Antibody substitutions against the AlpA regulator

The binder, an antibody Fv, covers a mostly helical surface of AlpA, a putative DNA-binding transcriptional regulator from Hyphomicrobiales. The surface combines an aromatic and aliphatic patch with a neighbouring polar stretch rich in serine.

Target sequence: MNYHPELPASGFVTPQWVKRRYSISNSTMYSWLAQDYLPKTYRVGPRAVRFRVEDIREFEAKLLSAGKEG

Starting design: VH: QVQLQQWGAGLLKPSETLSLTCAVYGVSGPIYAWYWIRQPPGKGLEWIGEIWPGGFTRYNPSLKSRVTISVDTSKNQFSLKLSSVTAADTAVYYCARKDFLLTEGFLIPIEIWGQGTMVTVSS VL: DIQMTQSPSSLSASVGDRVTITCRASQSIESSLNWYQQKPGKAPKLLIYAASRLQSGVPSRFSGSGSGTDFTLTISSLQPEDFATYYCQQDNRSSKTFGQGTKLEIK

Predicted starting complex, target first:
Amino acid sequence: MNYHPELPASGFVTPQWVKRRYSISNSTMYSWLAQDYLPKTYRVGPRAVRFRVEDIREFEAKLLSAGKEG
Amino acid sequence: QVQLQQWGAGLLKPSETLSLTCAVYGVSGPIYAWYWIRQPPGKGLEWIGEIWPGGFTRYNPSLKSRVTISVDTSKNQFSLKLSSVTAADTAVYYCARKDFLLTEGFLIPIEIWGQGTMVTVSS
Amino acid sequence: DIQMTQSPSSLSASVGDRVTITCRASQSIESSLNWYQQKPGKAPKLLIYAASRLQSGVPSRFSGSGSGTDFTLTISSLQPEDFATYYCQQDNRSSKTFGQGTKLEIK
Repeated sequence: MNYHPELPASGFVTPQWVKRRYSISNSTMYSWLAQDYLPKTYRVGPRAVRFRVEDIREFEAKLLSAGKEG
Repeated sequence: QVQLQQWGAGLLKPSETLSLTCAVYGVSGPIYAWYWIRQPPGKGLEWIGEIWPGGFTRYNPSLKSRVTISVDTSKNQFSLKLSSVTAADTAVYYCARKDFLLTEGFLIPIEIWGQGTMVTVSS
Repeated sequence: DIQMTQSPSSLSASVGDRVTITCRASQSIESSLNWYQQKPGKAPKLLIYAASRLQSGVPSRFSGSGSGTDFTLTISSLQPEDFATYYCQQDNRSSKTFGQGTKLEIK
């Protein structure tokens, strides 16, 4: 069964959510961060980072726009 | 569709620098990267490294001191240099490209490989 | 550094057989595991990514399962064109590692 978690209306999502939503490896996710494809993360604890939902929505909107140009 | 063609010198002497180039044809989605893999004759695959359009690289730790991967985005070409070669570097070298295409809320990877270049290091 | 160990190193099977190839990582790689098929003289072809996701254009008889350290590639009904060498690859860390390969021969 293919499982792609939905983007919440607001708040934050975890790195695990990002990997599951886009079906990407841990290494790919960090490469996307290093390339500034993914939005910056916010530290919410000593070993815990999150992505803002609004930033993820903007990321996905940019991908859709770029695909139409291609 | 994306296509790759690769070229470079296939016969080297020990201590020379291996230099290979890979050209990318076609246009793909907004997220992509290029990588090099090699395969010694009769043996398995070994990842050499990767490069992203903004210049970010990752290299196999066992090769890192000798390898440089670079990209010329204006020509849609990327290259591999491996310095100080020995017989152990004899292998088929592949370039490859991985693209990510957005479809209805998730990304689909597309992976395209070049034809391979046999590189032999002789004495 | 993460080592990937495949089993078996080779096997022979008949058309129609169910074939299982396993891959074990020396430490957890979560689901960051790919499977490749390589035919003689050709570049490898991606079959499965993220442990269980079927690549576009790959027949549904191929499937992948597992997470953590133990992973399986299954061919539900072997076809003559499935004669090849199969490699797993981890891409969970900055270094990417292939298994040693499994040669599948058709009887």

All structures and outcomes here are computational predictions, with no experimental check. Numbering is sequential along each chain, not by an antibody scheme. Binder residues are marked heavy or light, and unmarked residues are the target's. Each step is compared with the working design, the best so far, which changes only when a step is kept.

Step 1. Heavy Gly54Ser + heavy Phe106Arg + heavy Leu107Tyr + light Asn92Leu makes predicted binding much weaker. In CDR-H3, heavy Leu107 originally rests against Tyr22, Trp32 and Leu63, and heavy Phe106 against His4. The other two positions hydrogen-bond through their backbones to Gln35 and Asn26. The variant has no reliable pose, so crowding by tyrosine is only a guess.

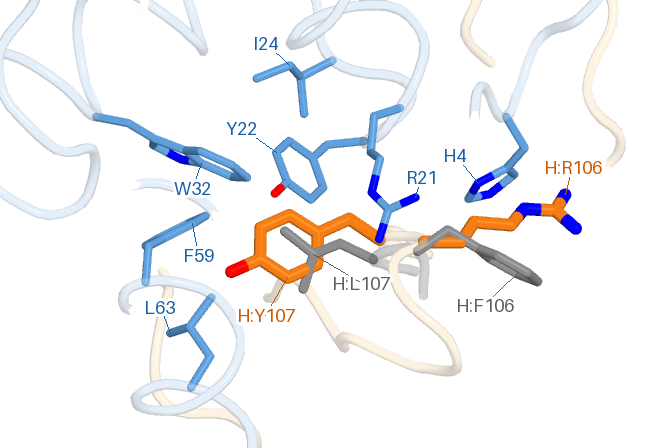
Heavy Leu107Tyr and heavy Phe106Arg near His4, Tyr22, Trp32 and Leu63, with old side chains gray, new ones orange and target residues blue. These views use one predicted model apiece and draw its polar contacts as dashes; the text follows the consensus of the predictions, so the two can differ.

Step 2. Heavy Pro30Met + light Lys96Phe leaves predicted affinity about the same. The binder shifts pose: heavy Pro30 in CDR-H1 lay against Leu63, whereas methionine only grazes Leu64 and Gly67. Light Lys96 brushed Ser27, and phenylalanine finds no lasting partner. Neither substitution is kept.

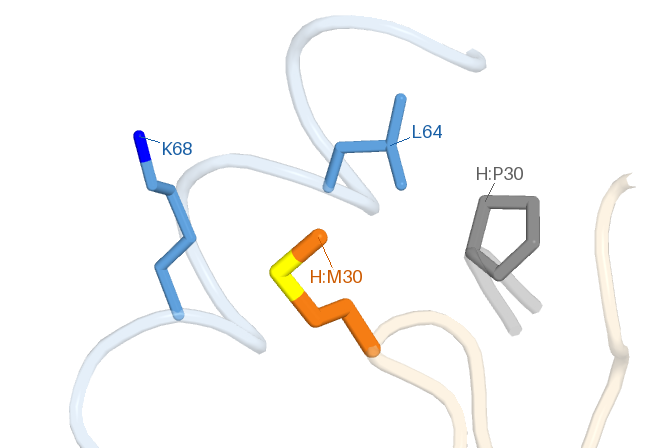
Heavy Pro30Met near Leu64 and Lys68, with the old binder overlaid on the new pose.

Step 3. Heavy Phe56Tyr + heavy Arg58Ser + heavy Leu107Asn + light Arg93Tyr underperforms in silico. In CDR-H2, heavy Phe56 covered Ser31, Ala34 and Gln35, while heavy Arg58 hydrogen-bonded to Ser31 and the Ser27 backbone. Light Arg93 only skimmed Ser27. The new pose is uncertain, but a polar asparagine plausibly suits the hydrophobic site of heavy Leu107 poorly.

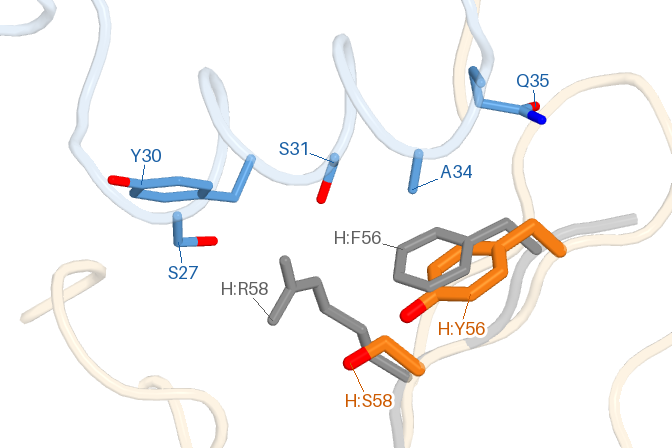
Heavy Phe56Tyr and heavy Arg58Ser near Ser27, Ser31 and Gln35, overlaid on the earlier pose.

Step 4. With heavy Arg58Lys + light Tyr49Ser, predicted affinity decreases. Lysine keeps the charge but lacks the broad guanidinium group that can bridge Ser27 and Ser31. Serine removes a framework ring that lay against Ser23. With no dependable pose, either change could be responsible.

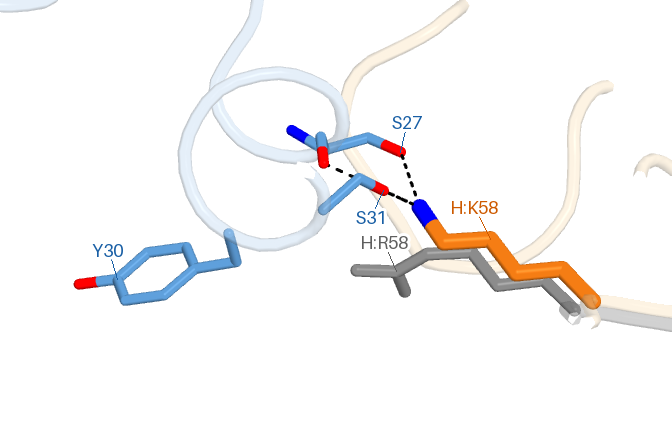
Heavy Arg58Lys beside Ser27, Tyr30 and Ser31.

Step 5. Predicted binding is weaker for heavy Arg58Tyr + heavy Gly105Leu + light Asp91Ser + light Asn92Thr. The two light positions, in CDR-L3, had hydrogen-bonded along Ser25, Asn26 and Ser27, but in a changed pose they merely brush the area around Ser65. Heavy Tyr58 holds no steady contact. Heavy position 105, once grazing Arg21, gains a backbone hydrogen bond to Trp32, apparently too little compensation.

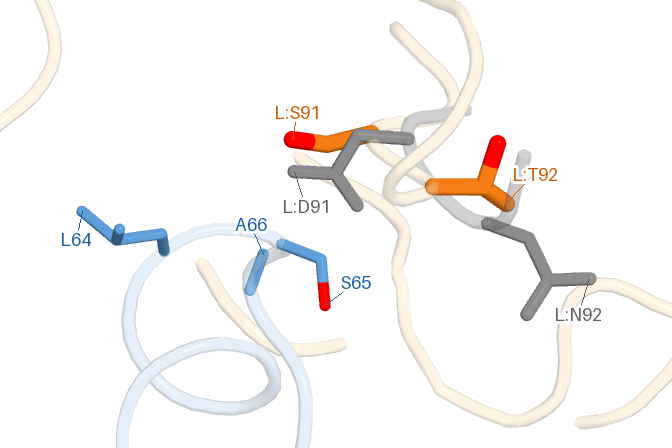
Light Asp91Ser and light Asn92Thr near Leu64, Ser65 and Ala66, with the old binder overlaid on the new pose.

Step 6. Heavy Arg58Lys + heavy Leu107Phe gives far lower predicted affinity. No pose is trustworthy. Phenylalanine is hydrophobic like leucine, so the space among Tyr22, Trp32 and Leu63 may be selective for shape, though the lysine clouds that inference.

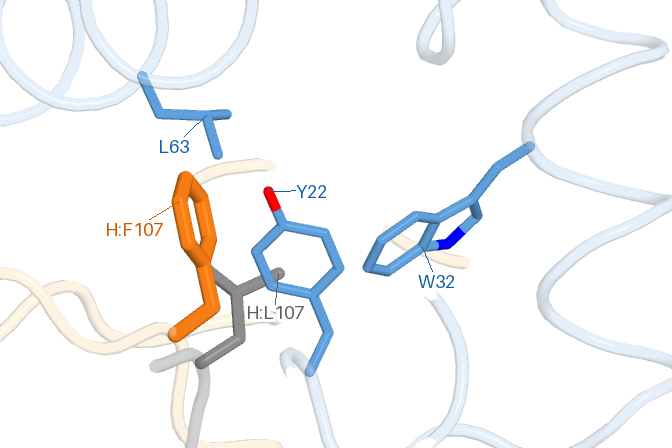
Heavy Leu107Phe among Tyr22, Trp32 and Leu63, overlaid on the earlier pose.

Step 7. For heavy Arg58Ile + light Ser32Asn, predicted affinity is lower. Isoleucine's side chain cannot replace the arginine's hydrogen bonds. Light Ser32 in CDR-L1 sat against Ser25 and bonded to the Asn26 backbone. The unresolved pose leaves asparagine's effect unknown.

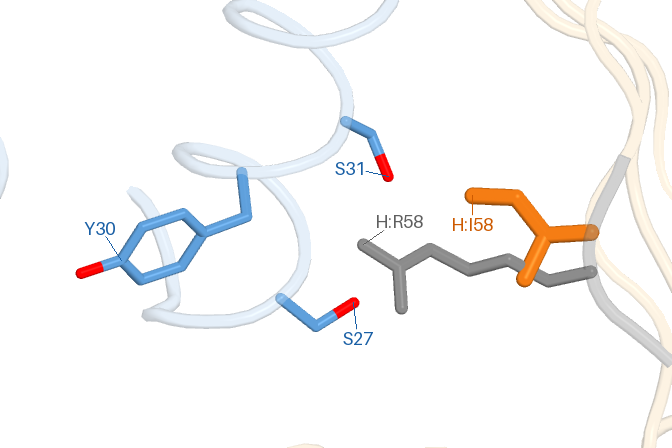
Heavy Arg58Ile near Ser27, Tyr30 and Ser31, overlaid on the earlier pose.

Step 8. Heavy Gly55Ser + heavy Phe100Trp + light Ser32Tyr + light Arg53Gly underperforms badly in silico. Heavy Phe100 nestled against Ile24, Thr28 and Trp32, light Arg53 hydrogen-bonded to His4, and heavy Gly55 skimmed Gln35. The two larger aromatics may overfill their sites, and glycine gives up the arginine's bond, but no reliable pose confirms a cause.

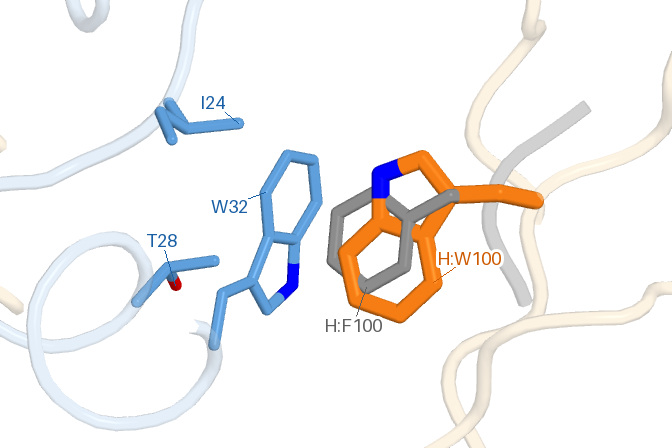
Heavy Phe100Trp against Ile24, Thr28 and Trp32, overlaid on the earlier pose.

Step 9. Heavy Gly55Tyr + light Asp91His yields weaker predicted binding. Light Asp91 held Ser25 through both side chain and backbone, and paired with the Ser27 backbone. Histidine may fit that network poorly, or tyrosine may disturb the loop beside Gln35. The pose is too uncertain to decide.

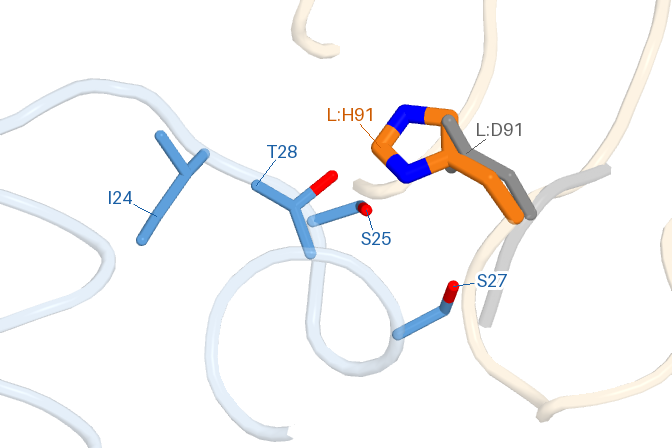
Light Asp91His near Ser25 and Ser27, overlaid on the earlier pose.

Step 10. Predicted affinity decreases sharply with heavy Pro53Asn + light Glu30Ile. Light Glu30 formed a salt bridge with Lys19, which isoleucine cannot do. Heavy Pro53 only brushed Gln35 and Tyr37. The variant has no settled pose, and the lost charge pair is a reasonable suspect.

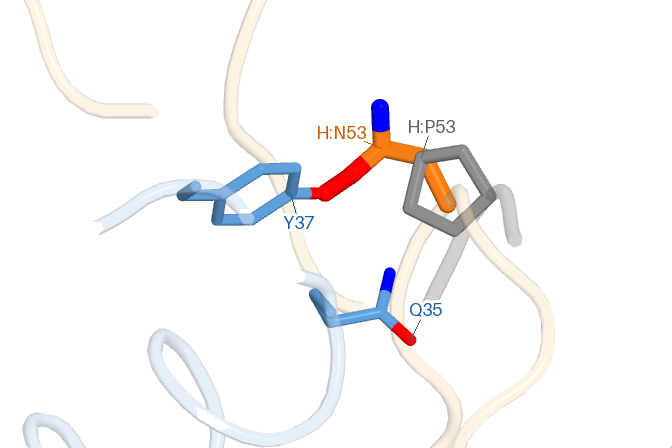
Heavy Pro53Asn beside Gln35 and Tyr37.

Step 11. Heavy Ile31Leu + heavy Phe56Tyr + heavy Arg58Thr + light Arg53Gly lowers predicted affinity. Heavy Ile31 fitted among Trp32, Tyr37, Phe59 and Leu63, where leucine's different branching might matter. Both arginines also go, and without a credible pose the effects cannot be separated.

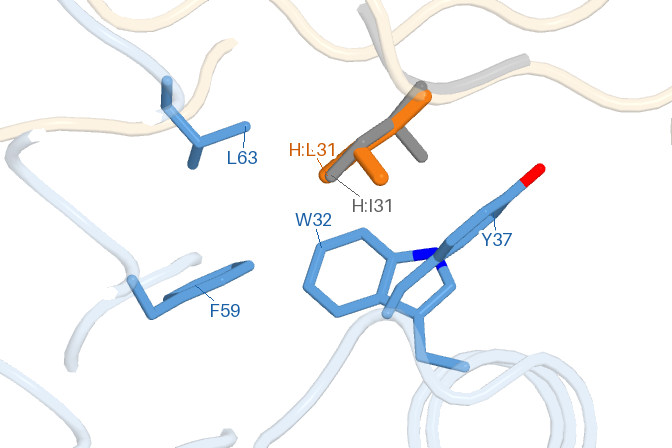
Heavy Ile31Leu among Trp32, Tyr37, Phe59 and Leu63.

Step 12. With heavy Arg58Ser + heavy Leu102Trp, predicted binding is stronger. Heavy Leu102 in CDR-H3 touched Leu63 and Leu64, and tryptophan keeps both while reaching Tyr22 and Glu60. Heavy Ser58 makes no lasting contact, which suggests that the broad indole outweighs the lost hydrogen bonds, although neither change is tested alone. Both enter the working design.

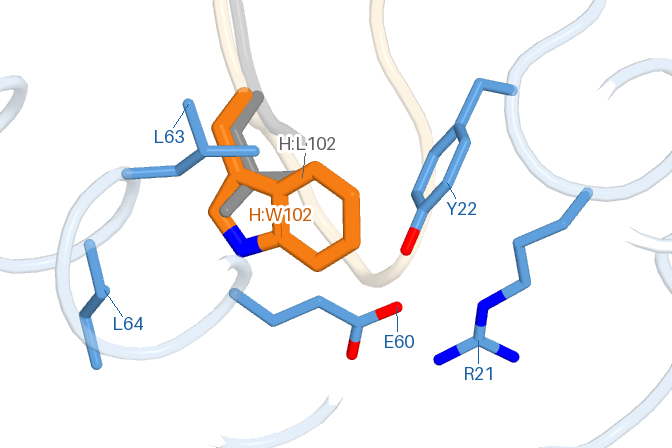
Heavy Leu102Trp near Tyr22, Glu60, Leu63 and Leu64.

Step 13. Heavy Gly54Arg + heavy Phe106Ile + light Ser32Asp + light Asn92His outperforms the working design in silico. Heavy Arg54 retains the backbone bond to Gln35 and adds a salt bridge with Asp36, a plausible source of the gain. Light Asp32 preserves the serine's contacts, while heavy Ile106 only grazes His4. Light His92 still rests on Asn26 but loses the hydrogen bond, and light Asp91 loses its backbone pairing with Ser27. All four are kept.

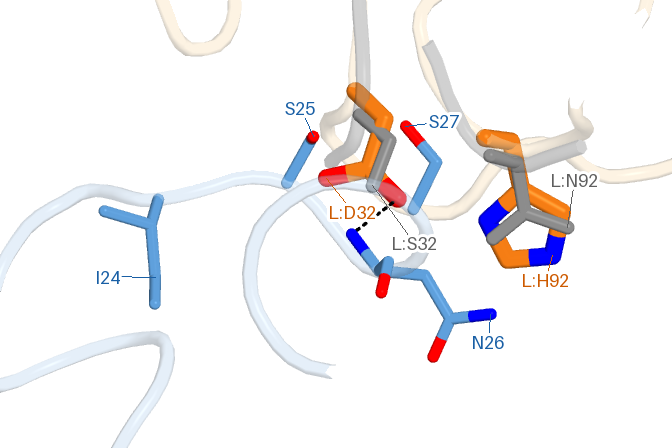
Light Ser32Asp and light Asn92His beside Ser25, Asn26 and Ser27.

Step 14. Predicted binding is far weaker with heavy Ile31Val + heavy Trp52Leu + heavy Phe56Leu + light Arg53Thr. Heavy Val31 loses the isoleucine's hydrophobic cluster and just brushes Tyr37. Heavy Trp52 spanned Ser31, Trp32, Gln35 and Tyr37, a surface that leucine hardly reaches. Light Thr53 drops the bond to His4, while heavy Leu56 still contacts Ser31 and Gln35. The smaller side chains probably leave the interface underfilled.

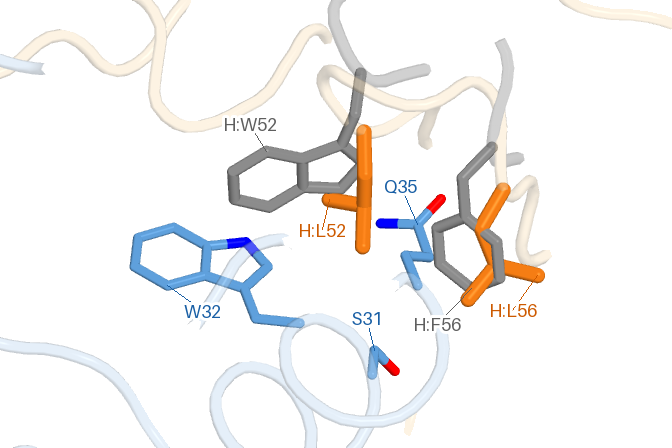
Heavy Trp52Leu and heavy Phe56Leu near Ser31, Trp32 and Gln35, with the old binder overlaid on the new pose.

Step 15. Heavy Pro53Gly + light Arg93Gln leaves predicted binding essentially unchanged. Before and after, the heavy position skims Gln35 and Tyr37 and the light one skims Ser27. Nearby gains and losses seem to cancel, and the working design stands.

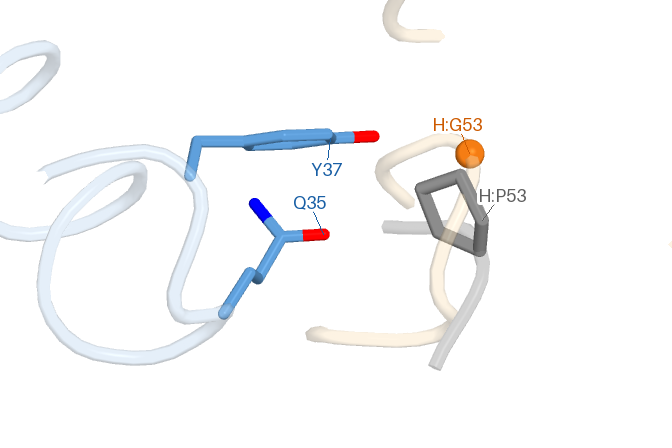
Heavy Pro53Gly beside Gln35 and Tyr37.

Step 16. With heavy Phe56Leu + heavy Ser58Arg, predicted affinity increases. The restored arginine hydrogen-bonds to Ser31, where serine had no steady partner and as heavy Glu50 lets go. Leucine keeps the Ser31 contact but gives up Ala34 and Gln35, and heavy Arg54 now lies against the latter. Light Arg93 and light Lys96 gain bonds to Ser27, while light Asp91 loses one. Arginine plausibly helps, though its share is not isolated. Both are kept.

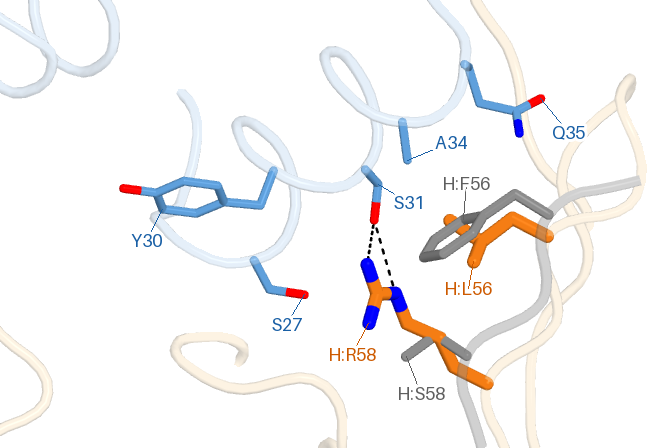
Heavy Phe56Leu and heavy Ser58Arg near Ser27, Ser31, Ala34 and Gln35.

The design from step 16 is the best overall, with a confidently modelled interface and much stronger predicted binding than the start. Its net substitutions are heavy Gly54Arg + heavy Phe56Leu + heavy Leu102Trp + heavy Phe106Ile + light Ser32Asp + light Asn92His.

Final design: VH: QVQLQQWGAGLLKPSETLSLTCAVYGVSGPIYAWYWIRQPPGKGLEWIGEIWPRGLTRYNPSLKSRVTISVDTSKNQFSLKLSSVTAADTAVYYCARKDFLWTEGILIPIEIWGQGTMVTVSS VL: DIQMTQSPSSLSASVGDRVTITCRASQSIESDLNWYQQKPGKAPKLLIYAASRLQSGVPSRFSGSGSGTDFTLTISSLQPEDFATYYCQQDHRSSKTFGQGTKLEIK

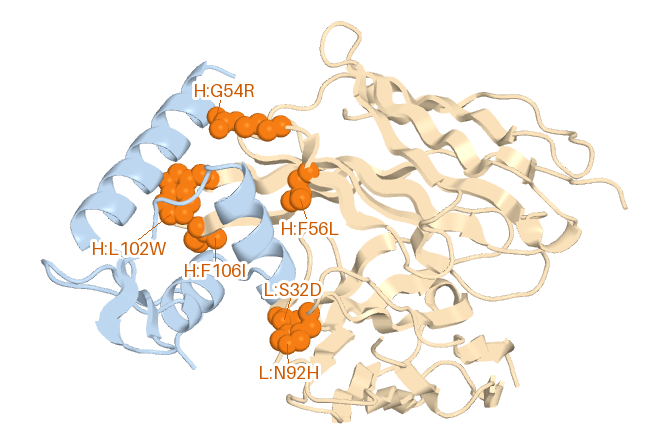
The final complex, with the target pale blue, the binder pale orange and side chains that differ from the start as orange spheres.

The predictions favor close hydrophobic packing around Trp32 and Leu63: heavy Ile31, heavy Trp52, heavy Phe100 and heavy Leu107, plus a large aromatic at heavy 102 that reaches Tyr22 and Glu60. At the edges they favor complementary charges, with heavy Arg54 facing Asp36 and light Glu30 facing Lys19. The polar stretch suits hydrogen-bonding partners: light Asp32 and light Asp91 along Ser25 and Asn26, light Arg53 near Tyr3 and Ser23, and heavy Arg58 at Ser31, which is useful but dispensable.

They argue against shrinking heavy Ile31 or heavy Trp52, enlarging heavy Phe100, putting aromatic or polar residues at heavy 107, and removing light Glu30 or light Asp91. Every step combines substitutions, so these position-by-position preferences remain inferences.